The target is a barstar (barnase inhibitor) domain-containing protein from Propionibacteriales.

Target sequence: MSQLDLLLAGELTPGVYRWPAAPPTVKAKAVVDQEGWHFVDLDTTTVVDKAGLLDAVAKNLGFPAYLGRSFDAFADLLAEVRDEHGVVLWWQGWAGLAELNPQATELALAEFATRAADREQGVLAVVVAGPGPVLDVPTWE

Starting nanobody, numbered sequentially along the chain: EVQLVESGGGLVQAGGSLRLSCVASGITIKHHWLAWYRQPPGNERDWVATIAHRKTFYADSVKGRFTVSRDNAKNTLYLQMNSLEPEDTATYYCWDSRYQIWGQGTLVTVSS

This is the structural model for those sequences.
């Protein structure tokens, strides 16, 4: 039973988690979908700054990428990320952003943690998937 | 089965109004991000409007004229279209972000 399975069963606290040995995105999506949670695929492979990160999140909400920059703050965008059972935000391709712009990465992690802790906005967990630089978040495995 | 079905399209004169509906079945749309797109004849599908949890968003070309809304009790997404222009002629599609599915579309024709 993976830690993802435990999270989806309500046996782990929603939060920001690192998973260096994460399975392929398609497999993770299938597991999350089967449990009735909403899977949000955040691919930041080509993202170099905070604005690009916000655009990537907005794109998964069904906005054009340029429209996502109309939010005043990253927190406002995250408040729209909720679903009936919960949301798993699957952050892949993060290592390049973390190396090129560590400040944007730290900001995003802090905003994700703040949002995940505020369960009145709905249940959100963030999985930072795949290898990369050391992060100050709990690690699965 | 999971499906979205649009209705309410038709022929209308410029300056007129139409209200489109998108009824979801096999799923509950509460809290989903839902969107309207449109495909003008011979063109690509363009984003029109999105309704998220607490906010609505519109393409510049329809802002002030179109209103997206949802009735969770009826499991239905709406698009109110006012002050229609010939450029609004298109097949209109609804889209659910959770399941990443499209409806079959409903044709809106705006005559001059």
């Amino acid at each position: 039973m993976s830690q993802l399975d435990l999270l989806l069963a309500g046996e782990l606290t929603p939060g920001v988690y690192r998973w260096p040995a994460a399975p392929p995105t398609v497999k993770a999506k299938a597991v999350v979908d089967q449990e009735g949670w909403h899977f949000v695929d955040l691919d930041t492979t080509t993202v170099v700054d905070k604005a690009g990160l916000l655009d990537a999140v907005a794109k998964n909400l069904g906005f054009p990428a340029y429209l996502g920059r109309s939010f005043d703050a990253f927190a406002d965008l995250l408040a729209e990320v909720r679903d009936e059972h919960g949301v798993v935000l699957w952050w892949q391709g993060w290592a390049g952003l973390a190396e090129l712009n560590p400040q944007a990465t730290e900001l995003a992690l802090a905003e994700f943690a703040t949002r995940a802790a505020d369960r009145e906005q709905g249940v959100l967990a963030v999985v930072v998937a795949g290898p990369g630089p050391v992060l100050d978040v709990p690690t699965w495995e | 089965e999971v499906q979205l079905v649009e209705s309410g399209g038709g022929l209308v004169q410029a300056g007129g109004s139409l209200r489109l509906s998108c009824v979801a079945s096999g799923i509950t749309i509460k809290h989903h991000w839902l969107a309207w797109y449109r495909q003008p004849p011979g063109n690509e599908r363009d984003w029109v409007a999105t309704i998220a949890h607490r906010k609505t968003f519109y393409a510049d070309s329809v802002k002030g004229r179109f209103t997206v809304s949802r009735d969770n009790a009826k499991n239905t997404l709406y698009l109110q279209m006012n002050s229609l222009e010939p450029e609004d002629t298109a097949t209109y599609y609804c889209w659910d972000s959770r399941y990443q599915i499209w409806g079959q579309g409903t044709l809106v024709t705006v005559s001059s």

All structures and outcomes here are computed predictions, untested by experiment.

## Variant 1

What are R54->Y and R98->Y together likely to do to binding?

Prediction: Likely diminish it. In the starting design, both arginines form salt bridges: R54 in CDR2 with target E80, and R98 in CDR3 with target D83. Removing those charges may be the cost, but the variant cannot be placed reliably on the target, and neither substitution can be blamed alone. The starting design remains the incumbent.

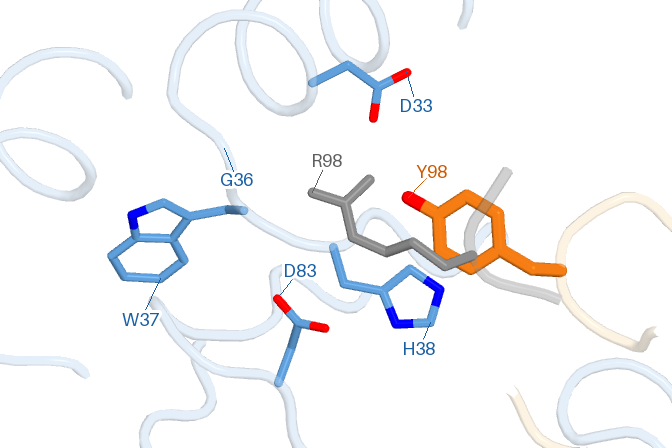
R98->Y near target G36, W37, H38 and D83, with the old side chain gray, the new one orange and target residues blue. Dashes in these pictures mark polar contacts in a single prediction; a bond that most other predictions lack is treated as absent in the text.

## Variant 2

With A52->H and K55->H, is binding to the target tightened or loosened?

Prediction: Loosened, by the look of it. Both original CDR2 residues rest against target E80. Two rings might crowd that spot, though the new binding geometry is too uncertain to tell. Neither substitution is kept.

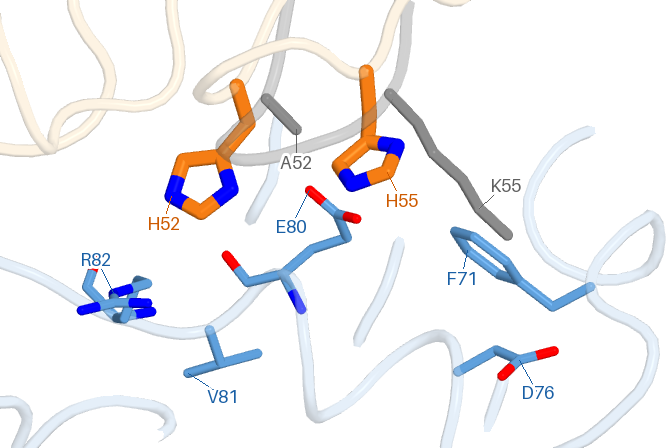
A52->H and K55->H laid onto the incumbent's pose, near target F71, D76, E80 and R82.

## Variant 3

Would you expect R98->H to destabilise the binder–target complex?

Prediction: No, stability likely stays about the same. Besides pairing with target D83, R98 lies against target H38 and hydrogen-bonds to the target backbone at G36 and W37. The histidine variant has no dependable pose, so contacts cannot explain why it is tolerated. The incumbent stands.

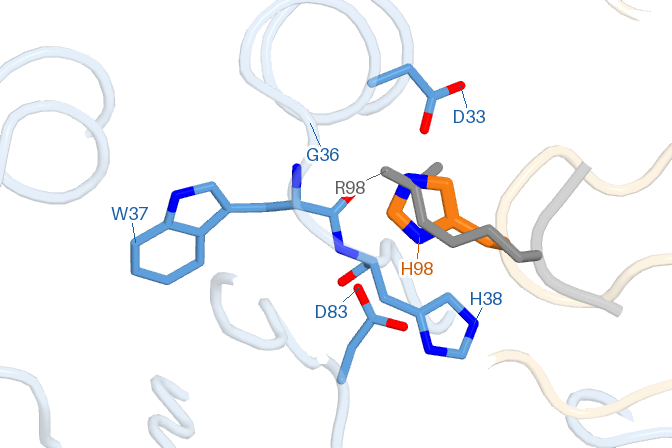
R98->H beside target G36, W37, H38 and D83.

## Variant 4

What's W33->E likely to do to binding?

Prediction: Likely diminish it. W33, in CDR1, touches target H38, L61, E80 and V81 and hydrogen-bonds to the backbone of E80. Where the glutamate would settle is unclear, but a negative charge plausibly suits neither the hydrophobic neighbours nor the acidic one. It is not kept.

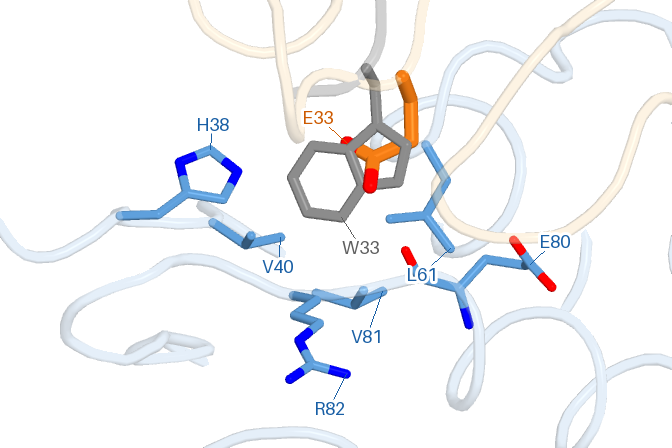
W33->E among target H38, L61, E80 and V81.

## Variant 5

With R98->G, is binding tightened or loosened?

Prediction: Loosened, by the look of it. Glycine has no side chain to replace arginine's contacts with target H38 and D83, and the variant's placement is uncertain. Since histidine is tolerated, lost bulk or a floppier CDR3 may matter more than lost charge alone. The incumbent is unchanged.

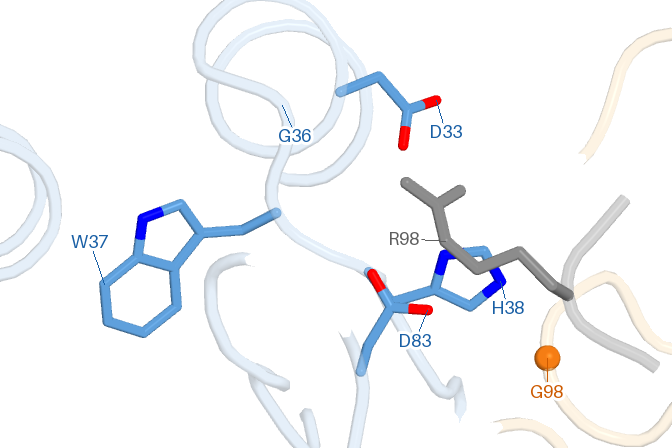
R98->G near target G36, W37, H38 and D83.

## Variant 6

Would you expect R54->G with S97->R to destabilise the complex?

Prediction: Yes, it is likely destabilised. Glycine gives up the salt bridge to target E80, while arginine adds bulk in CDR3 where S97 only grazes target H38. No trustworthy pose emerges, and the two effects cannot be separated. Both substitutions are dropped.

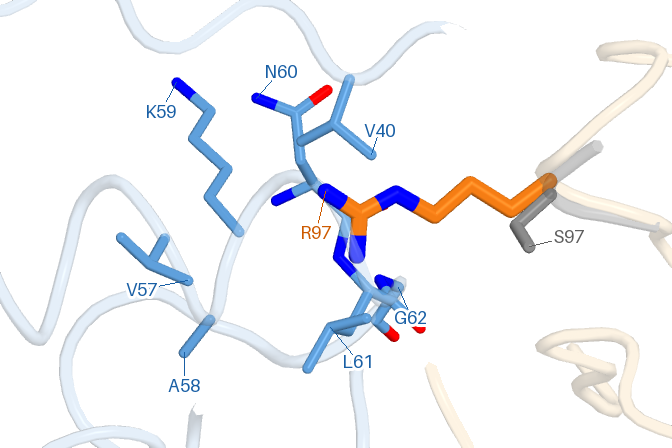
S97->R laid onto the incumbent's pose, near target V40, N60, L61 and G62.

## Variant 7

What's R54->T likely to do to binding?

Prediction: Likely nothing much. Threonine keeps the backbone hydrogen bond to target E80 and replaces the salt bridge with another hydrogen bond to that residue. A positive charge therefore seems dispensable here. The starting design stays in place.

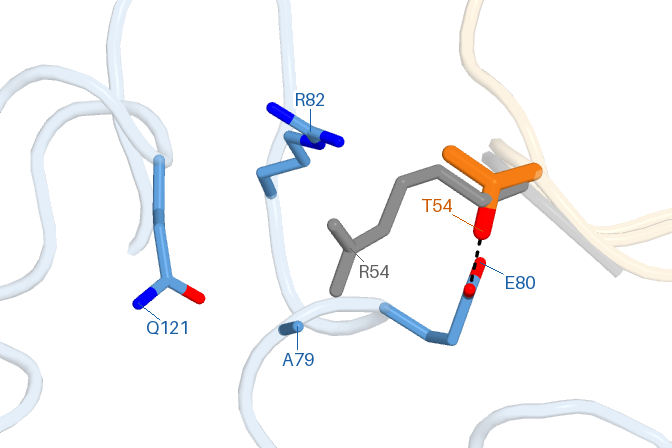
R54->T beside target A79, E80 and R82.

## Variant 8

With F57->Y, is binding tightened or loosened?

Prediction: Seemingly neither. This CDR2 ring stays against target F63 but trades target F71 for contact and a hydrogen bond with target E80. Binder K55 loses its packing against E80, and binder H53 shifts its hydrogen bond with target R82 to that residue's backbone. Gains and losses may cancel, and F57 is retained.

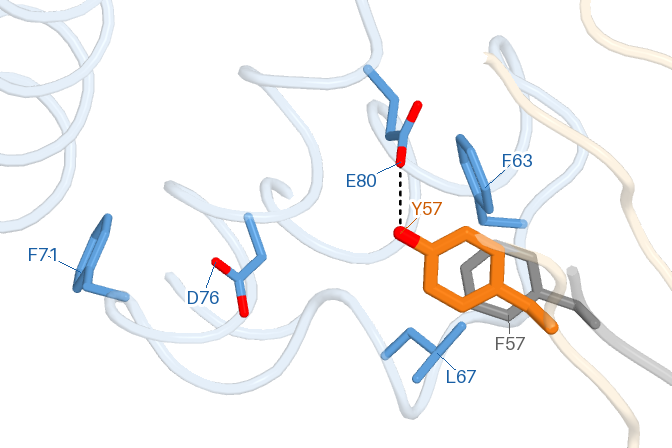
F57->Y among target F63, L67, F71 and E80.

## Variant 9

Would you expect R54->S to destabilise the complex?

Prediction: No, stability is likely much the same. Like threonine, serine hydrogen-bonds to target E80 through both backbone and side chain. A small hydroxyl apparently stands in for the salt bridge without bettering it, so the incumbent holds.

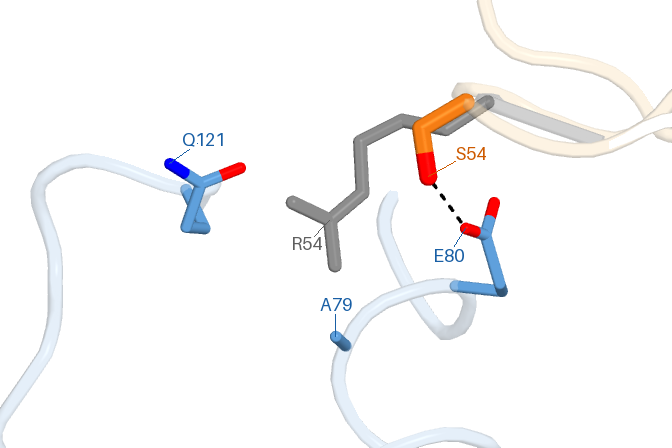
R54->S next to target A79 and E80.

## Variant 10

What's W33->I likely to do to binding?

Prediction: Likely enhance it greatly. On the target, isoleucine gives up tryptophan's contacts with H38, E80 and V81, keeps L61 and gains F63. Binder A52 also reaches F63, and binder S97 gains a hydrogen bond to the backbone of L61. Meanwhile, binder Y37 loses its hydrogen bond to the target G62 backbone, and binder K55 no longer leans on E80.

A compact, branched side chain may fit this hydrophobic patch better and let neighbouring residues settle against it. This variant becomes the incumbent.

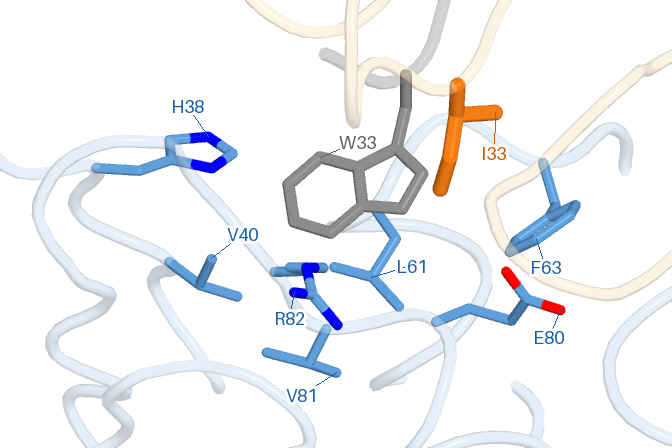
W33->I among target H38, L61, F63, E80 and V81.

## Variant 11

With R54->Q, is binding tightened or loosened?

Prediction: Loosened, by the look of it. In the new incumbent, R54 rests on target A79 and hydrogen-bonds through its backbone to target E80, without a salt bridge. Glutamine keeps both contacts and adds packing against E80, but binder H53 loses its hydrogen bond to target R82. That loss may contribute, though the contacts offer no clear explanation. Glutamine is not kept.

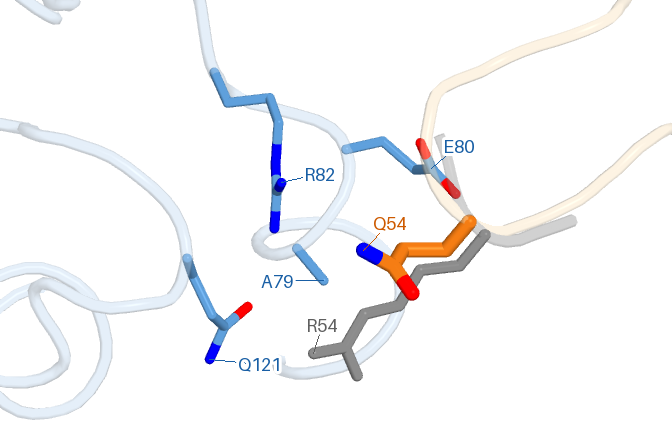
R54->Q near target A79, E80 and R82.

## Variant 12

Would you expect R98->F to destabilise the complex?

Prediction: Yes, likely by a large margin. Phenylalanine still touches target H38 and D83 but cannot form the salt bridge. Binder K55 gains one with target D76, and both it and binder I33 now touch target E80. However, binder A52, R54 and F57 lose contact with target F63, A79 and F71, respectively.

A large nonpolar ring, unlike the polar histidine, may sit poorly beside D83 and shift the whole interface. The incumbent stands.

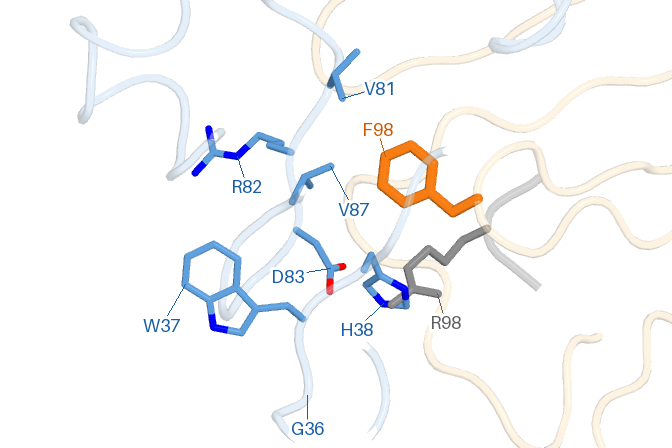
R98->F beside target H38, R82 and D83.

## Variant 13

What's H31->Y likely to do to binding?

Prediction: Likely enhance it. H31, in CDR1, lies along target R82, D83 and E84 and hydrogen-bonds to R82. Tyrosine keeps only the packing against R82 and E84, and binder H53 also loses its hydrogen bond to R82. The larger ring may cover those long side chains better, but the contacts alone do not explain the gain. Y31 joins I33 in the incumbent.

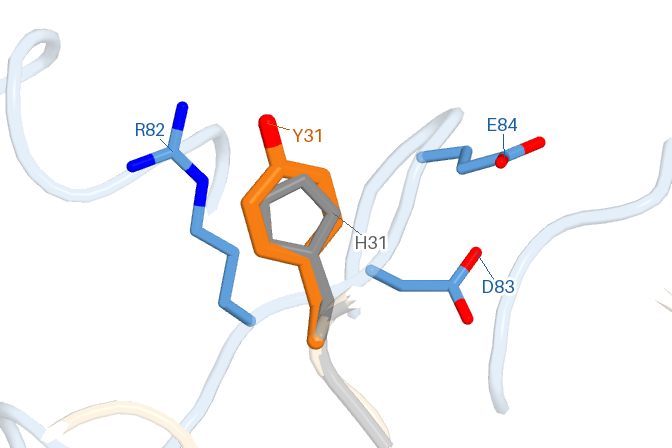
H31->Y alongside target R82, D83 and E84.

## Variant 14

With A52->H alone, is binding tightened or loosened?

Prediction: Greatly loosened, by the look of it. The alanine's methyl group nestles against target F63 and E80, where a ring probably lacks room. As with the earlier variant carrying H52, no reliable binding arrangement is found. A52 stays.

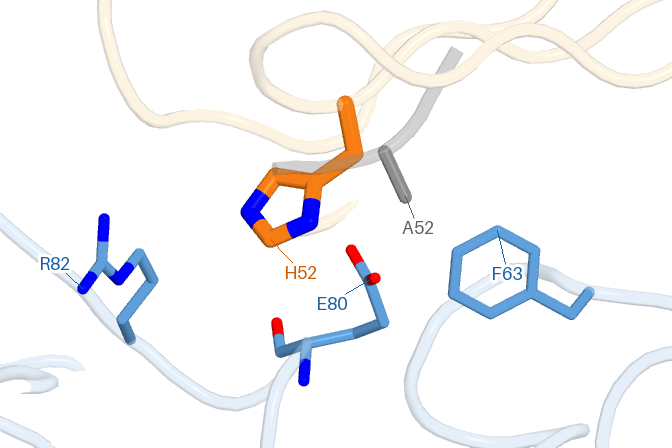
A52->H near target F63, E80 and R82.

## Variant 15

Would you expect R54->L with R98->K to destabilise the complex?

Prediction: No, it is likely stabilised. Leucine preserves the incumbent's packing against target A79 and E80, along with the backbone hydrogen bond to E80. Lysine keeps the salt bridge to target D83, the contact with target H38 and the hydrogen bond to the target G36 backbone. It loses the bond to target W37 but adds packing against D83, while binder Y31 gains a hydrogen bond to target R82.

These smaller side chains may do much the same work with a better fit, though neither can be credited alone. Both are carried forward.

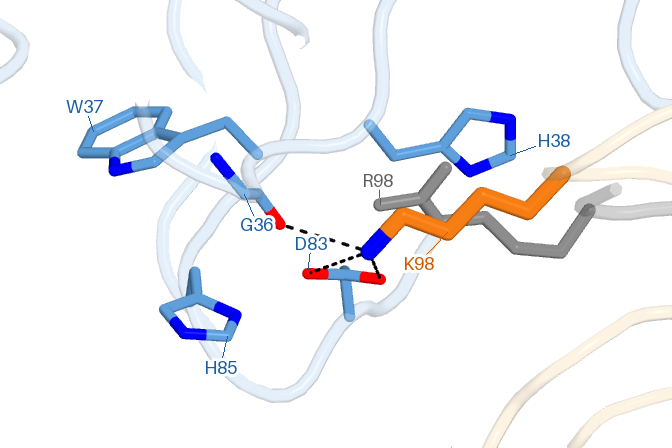
R98->K beside target G36, W37, H38 and D83.

## What does this target want from a binder?

The best design overall carries H31->Y, W33->I, R54->L and R98->K. It is predicted to bind far better than the starting nanobody, with a confidently modelled interface.

Final sequence: EVQLVESGGGLVQAGGSLRLSCVASGITIKYHILAWYRQPPGNERDWVATIAHLKTFYADSVKGRFTVSRDNAKNTLYLQMNSLEPEDTATYYCWDSKYQIWGQGTLVTVSS

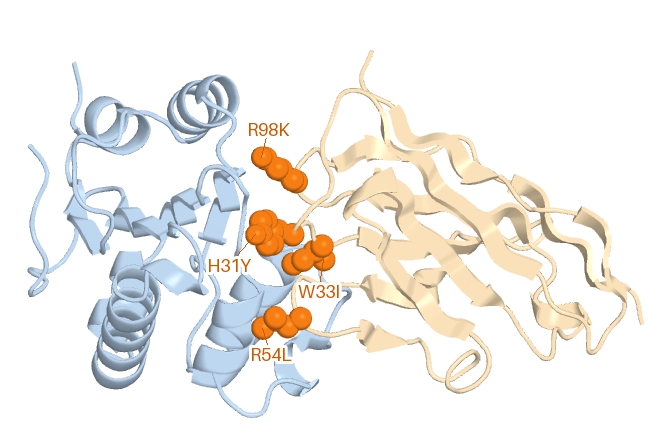
The whole final complex, with the target pale blue, the binder pale orange and side chains that differ from the start as orange spheres.

The predictions favour well-fitted hydrophobic cover for the target's L61, F63, P64, L67 and F71. On the binder, that means isoleucine at 33, the one large gain, and a small alanine at 52, supported by W47, T50 and F57. Nearby, binder W95 rests on target G62, and binder S97 hydrogen-bonds to the L61 backbone.

Along the target's charged stretch from E80 to E84, they favour backbone hydrogen bonds from binder positions 53 to 55 to E80, tyrosine at 31 against R82, and lysine or arginine at 98 to pair with D83. Position 54 seems to need no charge: serine and threonine are tolerated, and leucine features in the best design.

The predictions argue against glutamate at 33, histidine's bulk at 52, glutamine at 54, and glycine or phenylalanine at 98.